The target is the beta subunit of indolepyruvate oxidoreductase from Symmachiella, or possibly one domain of it. Its site centers on an exposed β-strand, flanked by loops and by parts of nearby helices.

Target sequence: MRSATLTSQSSVMFTGVGGQGILLAGDVLAAVALQAGLDVKKSEIRGLSRRFGSVWCQVRMAEEVHSPVCGEGAIDFLVSLEMQEGLRRLPYLNNNGTALINRLWIDSNGTSRSEPPPEFDELKYSNCLWLDGTETTHNAEQTRSLNFYMLGALSGILPFDESTWKAAIESVVQPRFLPANLEMFAAGSDAVLMHPATPRKPK

Starting minibinder sequence: GSLTFEEVVKSLREDSGYYDEEEDKEEKELFQNTKDELGEFIKSLTFKNKDGKIIKRTYYAKKEDDDLKFYFIEDKEL

The predicted pose of the binder on its target:
């Protein structure tokens, strides 16, 4: 049976703002795929204009991966820790793709939470699962682990088993940060598995 | 010198042992459409080379005269 390249391959885009651990999330996913025996290529972009500028990472996983770059309409999953960056990248999703977006709106200054515009309506985005990872954080360690909440959510719809995810996280994360990261990972996994709109995992 | 996006992708594919001409064209076009969003950035590409080692290849990228130019910084084995 061919690997994920033709029928079960996954192309994932992580996005958000600087300081949210976007690149680390991509590193974890790449480690998961490598431990599962897949080929992986990853593309990272970090803008240089300001502290909280756009950051995104594309991770492609398959039996063979020919390019690390996905264009518009080419990714299966978009994972965004911030709403504006998530909406900006929605055109990258293919017609059957799913976006996992954390309900966090950061203003143009890059340091303050604010509200989405009054005209914003989540119901107009049928391909998005809106998650409350920011509302799950109760201390500074959990706030720094929001990326792991979103990785946990992603784990609920990707075909890798939990032991592979945990091994990959342990291989990438310094031991002192593991408790908070694993706690948030589990919370994200629970949130997406209980979400009524979650795509069913393949057998 | 500087490198074009096409040269960056070609180098990656040659070092990783794969090439797909049709996918290459699509990637070029879509990447060009995103270049106007960023004027200056760091681009890193991670891949497994022919020796089985995981390499992170990093470029400085800058928009110059409506073109996107890449300047090699380093390869790092992970």
């Amino acid at each position: 049976m061919r690997s994920a390249t033709l029928t079960s391959q996954s192309s994932v885009m992580f996005t958000g703002v600087g300081g949210q651990g976007i690149l680390l999330a991509g590193d974890v996913l790449a480690a998961v795929a490598l431990q599962a025996g897949l080929d992986v290529k990853k593309s990272e972009i970090r803008g240089l204009s300001r502290r909280f500028g756009s950051v995104w990472c594309q991770v492609r996983m398959a039996e063979e991966v020919h390019s690390p770059v996905c264009g518009e309409g080419a990714i299966d999953f978009l994972v965004s820790l911030e709403m504006q960056e998530g909406l900006r990248r929605l055109p990258y999703l293919n017609n059957n793709g799913t976006a996992l977006i954390n309900r966090l709106w950061i203003d143009s200054n890059g340091t303050s939470r604010s509200e989405p515009p009054p005209e914003f309506d989540e119901l107009k985005y049928s391909n998005c699962l809106w998650l409350d990872g920011t509302e799950t954080t109760h201390n500074a360690e959990q706030t720094r682990s929001l990326n792991f909440y979103m990785l946990g959510a992603l784990s609920g719809i990707l075909p890798f088993d939990e032991s592979t995810w945990k091994a990959a996280i342990e291989s990438v994360v310094q031991p002192r940060f593991l408790p908070a990261n694993l706690e948030m990972f589990a919370a994200g996994s629970d949130a997406v598995l209980m979400h009524p709109a979650t795509p069913r995992k393949p057998k | 010198g500087s490198l074009t996006f096409e040269e960056v992708v070609k180098s990656l594919r040659e070092d990783s042992g794969y090439y797909d001409e049709e996918e290459d064209k699509e990637e070029k076009e879509l990447f060009q459409n995103t270049k106007d969003e960023l004027g200056e950035f760091i681009k890193s590409l991670t891949f497994k080379n022919k020796d089985g080692k995981i390499i992170k290849r990093t470029y400085y990228a800058k928009k110059e005269d409506d073109d996107l130019k890449f300047y090699f910084i380093e390869d790092k084995e992970l």

In the 78-residue starting design, the binder's first strand pairs with the target backbone from K42 to L48, while its second helix reaches target W56, R88 and R89. All structures and binding outcomes here are computed predictions, not measurements. Each mutant is built on the current lead, the best design so far, and compared with it.

## T34A

Should T34A be adopted, the target is predicted to be held more weakly. In the binder's second helix, T34 has no steady target contact, whereas alanine packs against target W56. Elsewhere, binder E40 loses its backbone hydrogen bond to target L48. That loss may outweigh the gain, although the contacts do not show how it arises. The starting design remains the current lead.

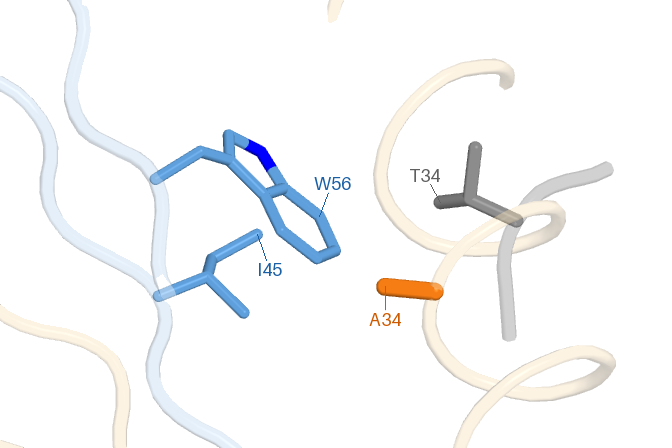
T34A beside target I45 and W56, with the old side chain in gray, the new one in orange and target residues in blue. Dashes in these pictures mark polar contacts in a single prediction; the text follows the consensus of the predictions, so the two can differ.

## Y18P, L30E and N33K

Y18P, L30E and N33K are evaluated together, and they help predicted binding. Loop residue 18 touches target E64 and H66 as either tyrosine or proline. In the second helix, two positions without steady contacts join the interface: E30 lies against target V69, C70 and G71 and hydrogen-bonds to Y92, while K33 forms a salt bridge with target E72. These polar pairings plausibly explain the gain, though no single mutation can be credited. This mutant becomes the current lead.

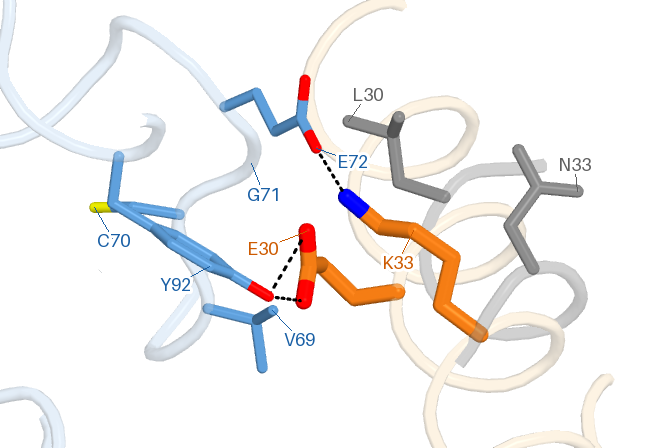
L30E and N33K with target V69, C70, G71, E72 and Y92.

## K43G and T46F

In the K43G/T46F mutant, the modelled association is far weaker than in the current lead. Both positions lie in the binder's first strand. Glycine gives up the lysine's hydrogen bond to target S43 and its packing on I45. F46 reaches target A30 and V40, but lacks the threonine's backbone hydrogen bond to K42. The binder shifts, making new contacts through F41 and I42 while E23 and E27 let go of target S67. A flexible glycine and a bulky ring together probably disturb the strand pairing, and neither is kept.

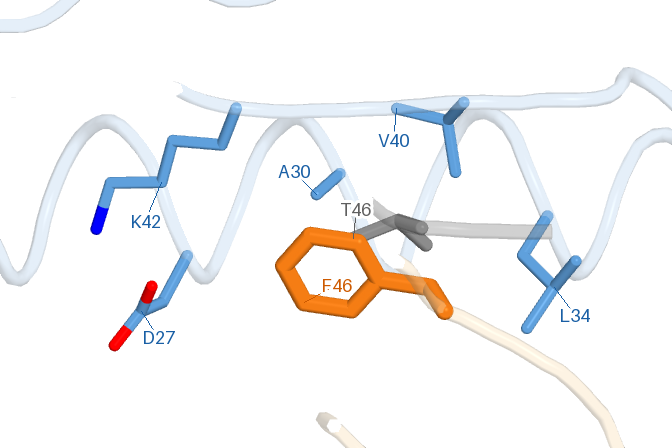
T46F with target A30, V40 and K42, the old binder overlaid on the new pose.

## E30D

Next to consider is E30D, which leaves predicted binding about where it was. The shorter acid no longer packs against target C70 and G71, but still touches V69 and hydrogen-bonds to Y92. This suggests that the extra reach of glutamate is dispensable. The current lead keeps E30.

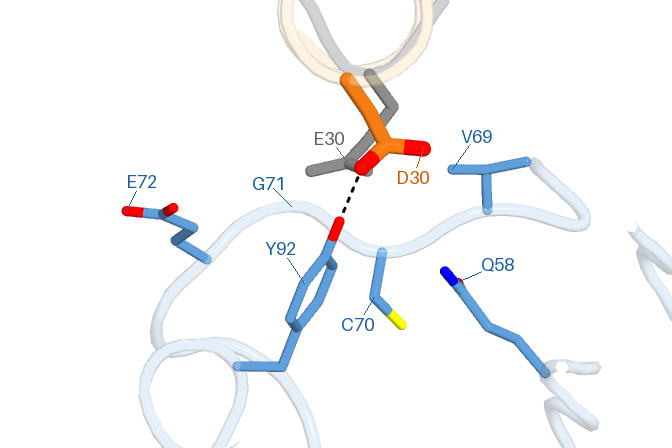
E30D with target V69, C70, G71 and Y92.

## T46S

The binder bearing T46S is expected to engage the target about as tightly as the current lead does. Serine preserves both the backbone hydrogen bond and the packing with target K42, so threonine's methyl group appears to add little. T46 stays.

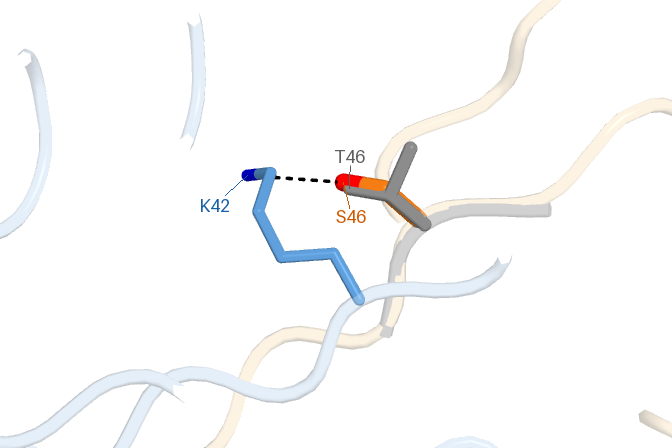
T46S beside target K42.

## E26P, K33F and L38V

With E26P, K33F and L38V, the target is predicted to be held far more weakly. The mutant cannot be placed reliably on the target, so its contacts are unknown. All three positions are in the second helix, where E26 grazes target C70 and G71, K33 pairs with E72, and L38 rests on W56. Proline can disrupt a helix, phenylalanine cannot form a salt bridge, and valine has less reach than leucine. Any of these could contribute, and none is carried forward.

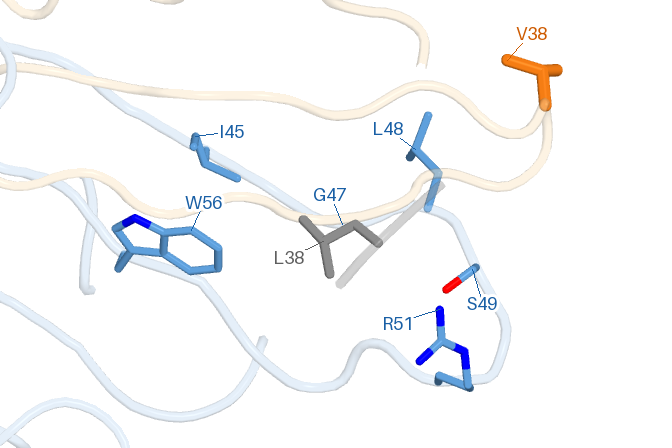
L38V overlaid on the earlier design's pose, near target I45, G47 and W56.

## P18H, L38E and L45N

Evaluated as a set, P18H, L38E and L45N badly hurt predicted binding, and no dependable pose emerges. In the current lead, P18 touches target E64 and H66, L38 covers W56, and strand residue L45 sits against S43 and P68. Making both leucines polar probably removes useful nonpolar packing, but the individual effects cannot be separated. The current lead stands.

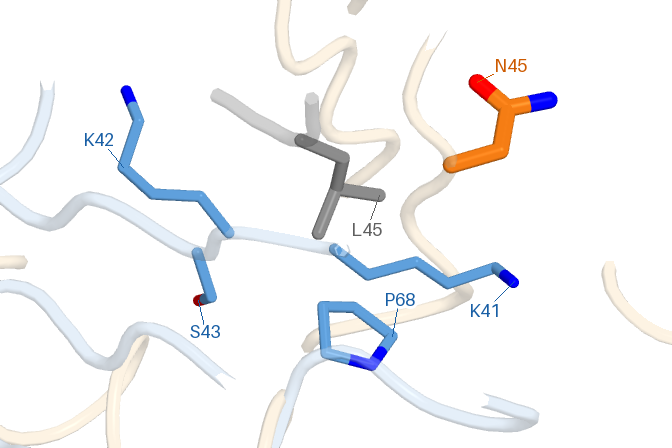
L45N overlaid on the earlier design's pose, near target S43 and P68.

## E27M

In the E27M mutant, the computed association is stronger than in the current lead. The glutamate in the second helix hydrogen-bonds to target S67 and touches V69, while methionine keeps just the V69 contact. A flexible, nonpolar side chain may suit this valine well enough to outweigh the lost hydrogen bond, since it avoids the cost of shielding a charge from water. E27M joins the current lead.

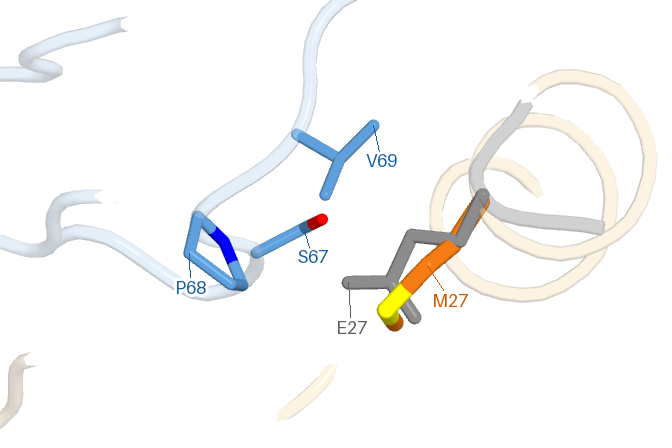
E27M with target S67, P68 and V69.

## M27G, K43G and T46F

The combination of M27G, K43G and T46F severely impairs predicted binding. G27 gives up target V69 and only brushes S67. As before, G43 loses its hold on target S43 and I45, and F46 reaches A30 and V40 as the binder shifts. Binder I42 and S44 now make backbone bonds to target E44 and K42, suggesting that the strand has slipped out of register. The strand mutations already fare badly without M27G, so its share is unclear. None is kept.

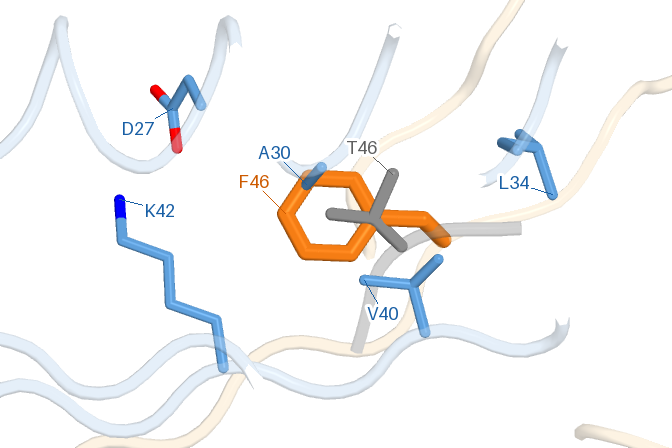
T46F near target A30, V40 and K42, with the old binder laid onto the new pose.

## E26Q, T34Y and Y60D

The binder bearing E26Q, T34Y and Y60D is predicted to engage the target far less tightly than the current lead does. Q26 loses the glutamate's packing on target C70 and G71 and its hydrogen bond to the G71 backbone. T34 packs on target I45 and W56 in the current lead, and tyrosine does likewise while adding a hydrogen bond to Q58. In the second strand, D60 loses the tyrosine's contact with target L48. Binder E37 also loses its salt bridge to target R89. The scattered losses seem to outweigh the new contacts, and the mutant is dropped.

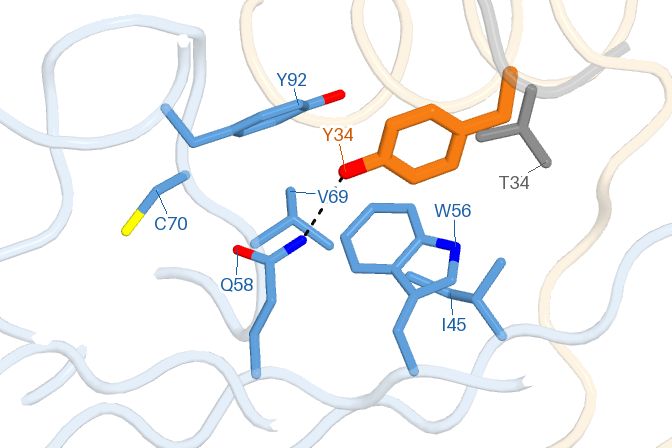
T34Y with target I45, W56 and Q58.

## I42V

Should I42V be adopted, the target is expected to be held about equally tightly. Valine keeps the backbone hydrogen bond to target R46 and the packing on L48, and also lies against R46. Both side chains are β-branched and suit a strand, which may explain the tolerance. I42 is retained.

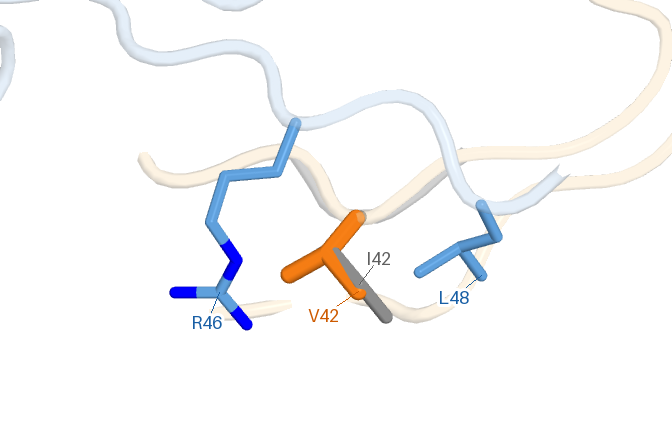
I42V with target R46 and L48.

## F41Q

On evaluation, F41Q neither helps nor hurts predicted binding appreciably. Phenylalanine in the first strand packs on target I45, whereas glutamine only skims I45 through L48. Binder T34 and K43 also lose I45, while M27 gains target P68 and T46 gains a hydrogen bond to K42. These changes may offset each other. The current lead keeps F41.

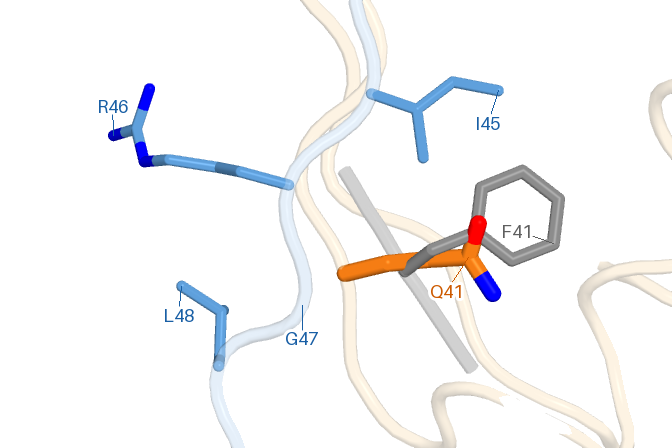
F41Q with target I45, R46, G47 and L48.

## E37R and I42E

In the E37R/I42E mutant, the modelled association is weaker than in the current lead. R37 replaces a salt bridge to target R89 with one to E85 and a hydrogen bond to S54, but brings positive charge close to R88 and R89. E42 keeps its backbone bond and forms a salt bridge with target R46, at the expense of packing on L48. Charge repulsion, lost packing or both may be responsible. Neither mutation is kept.

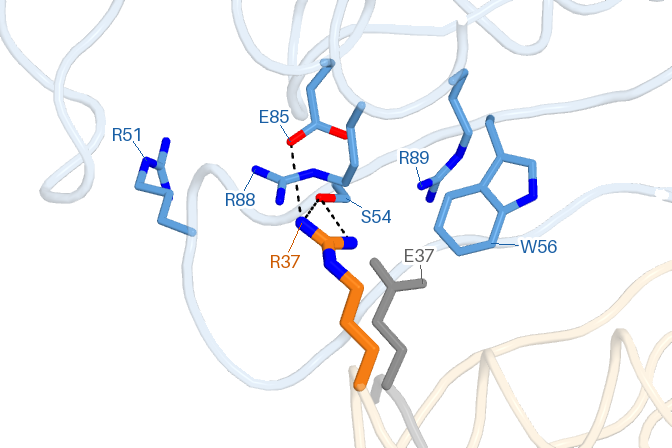
E37R with target S54, E85, R88 and R89.

## L38D

L38D, tested alone, greatly impairs predicted binding. Leucine packs against target W56, whereas aspartate makes only glancing contact with I45, G47 and S54. Binder K43 also loses target I45. A short, charged side chain is probably a poor partner for the tryptophan ring, which is consistent with the earlier mutants containing L38V and L38E. L38 stays.

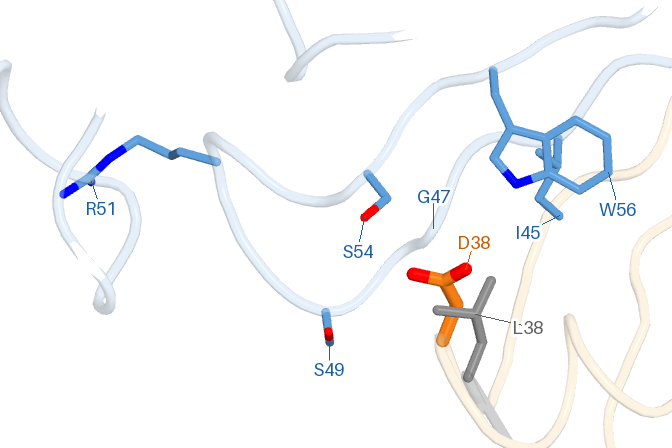
L38D with target I45, G47, S54 and W56.

## D20T, M27Y and Y60F

The binder bearing D20T, M27Y and Y60F is predicted to engage the target less tightly than the current lead does. Loop residue 20 loses a faint contact with target H66, Y27 covers P68 as well as V69, and F60 preserves the packing on L48. Binder Y19 gains contacts with target H66 through P68, while E23 loses its hydrogen bond to the S67 backbone and E40 its packing on L48. These mixed changes do not clearly explain the decline. The current lead is unchanged.

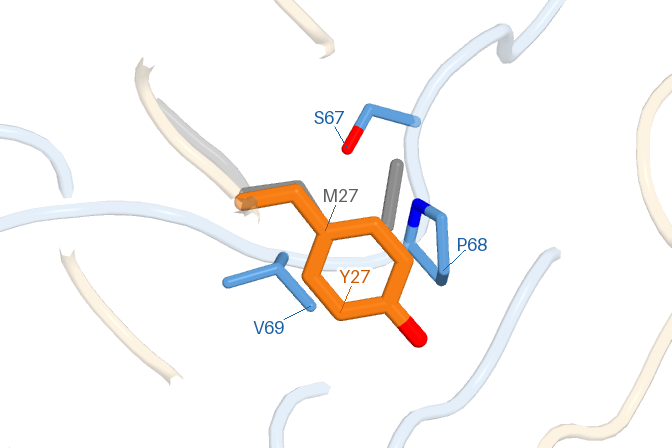
M27Y with target S67, P68 and V69.

## Y19I and S44A

With Y19I and S44A, the target is predicted to be held more tightly. Loop residue Y19 has no steady contact, and isoleucine only brushes target H66. In the first strand, A44 keeps the serine's backbone bond and packing with target E44. Elsewhere, binder M27 gains target P68 and K56 is no longer near the like-charged target K42, though E23 loses its hydrogen bond to the S67 backbone. The benefit may be indirect, and cannot be assigned to either mutation. Both enter the current lead.

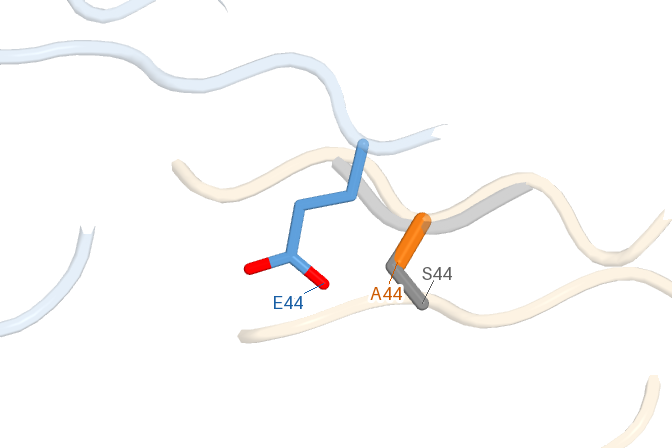
S44A beside target E44.

## V9I and K43L

Evaluated together, V9I and K43L make little difference to predicted binding. Position 9, in the first helix, has no steady target contact either way. L43 keeps the packing on target I45 but loses the hydrogen bond to S43, suggesting that this bond is dispensable. Neither mutation is adopted.

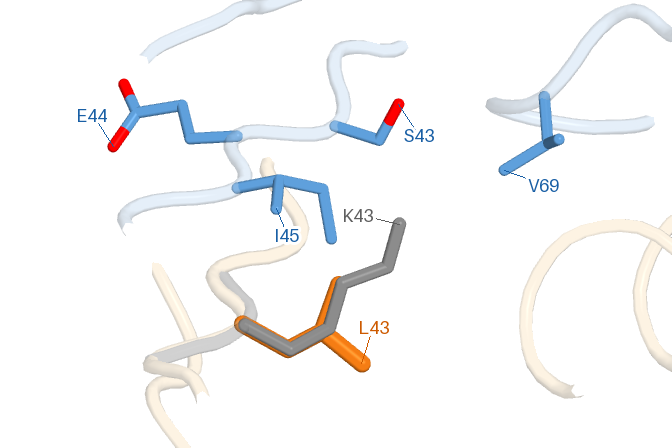
K43L with target S43, E44, I45 and V69.

## The design and its interface

The best design overall carries Y18P, Y19I, E27M, L30E, N33K and S44A. Its predicted binding is far better than that of the starting design, and its interface is modelled with confidence.

Final sequence: GSLTFEEVVKSLREDSGPIDEEEDKEMKEEFQKTKDELGEFIKALTFKNKDGKIIKRTYYAKKEDDDLKFYFIEDKEL

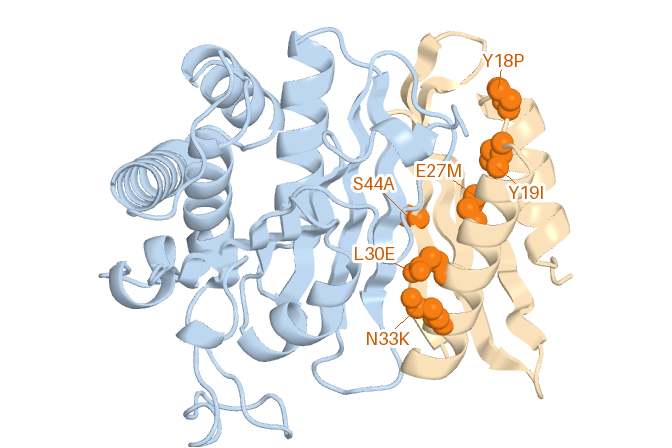
The final complex, with the target in pale blue, the binder in pale orange and side chains that differ from the start as orange spheres.

The predictions favor a binder whose residues 40, 42, 44 and 46 pair backbone to backbone with target L48, R46, E44 and K42. Along this strand, they accept isoleucine or valine at 42, alanine or serine at 44, threonine or serine at 46, and lysine or leucine at 43.

In the second helix, they favor leucine at 38 against target W56 and methionine at 27 against P68 and V69, the two preferences best supported by single mutations, along with threonine over alanine at 34. The best design also places an acid at binder 30 by target Y92, lysine at 33 by E72, and glutamates at 26 and 37 by G71 and R89, with L45 and Y60 covering target P68 and L48.

The clearest thing to avoid is aspartate at 38. Combined mutants also argue against glycine at 43 together with phenylalanine at 46 and, less certainly, against proline within the second helix or positive charge facing target R88 and R89.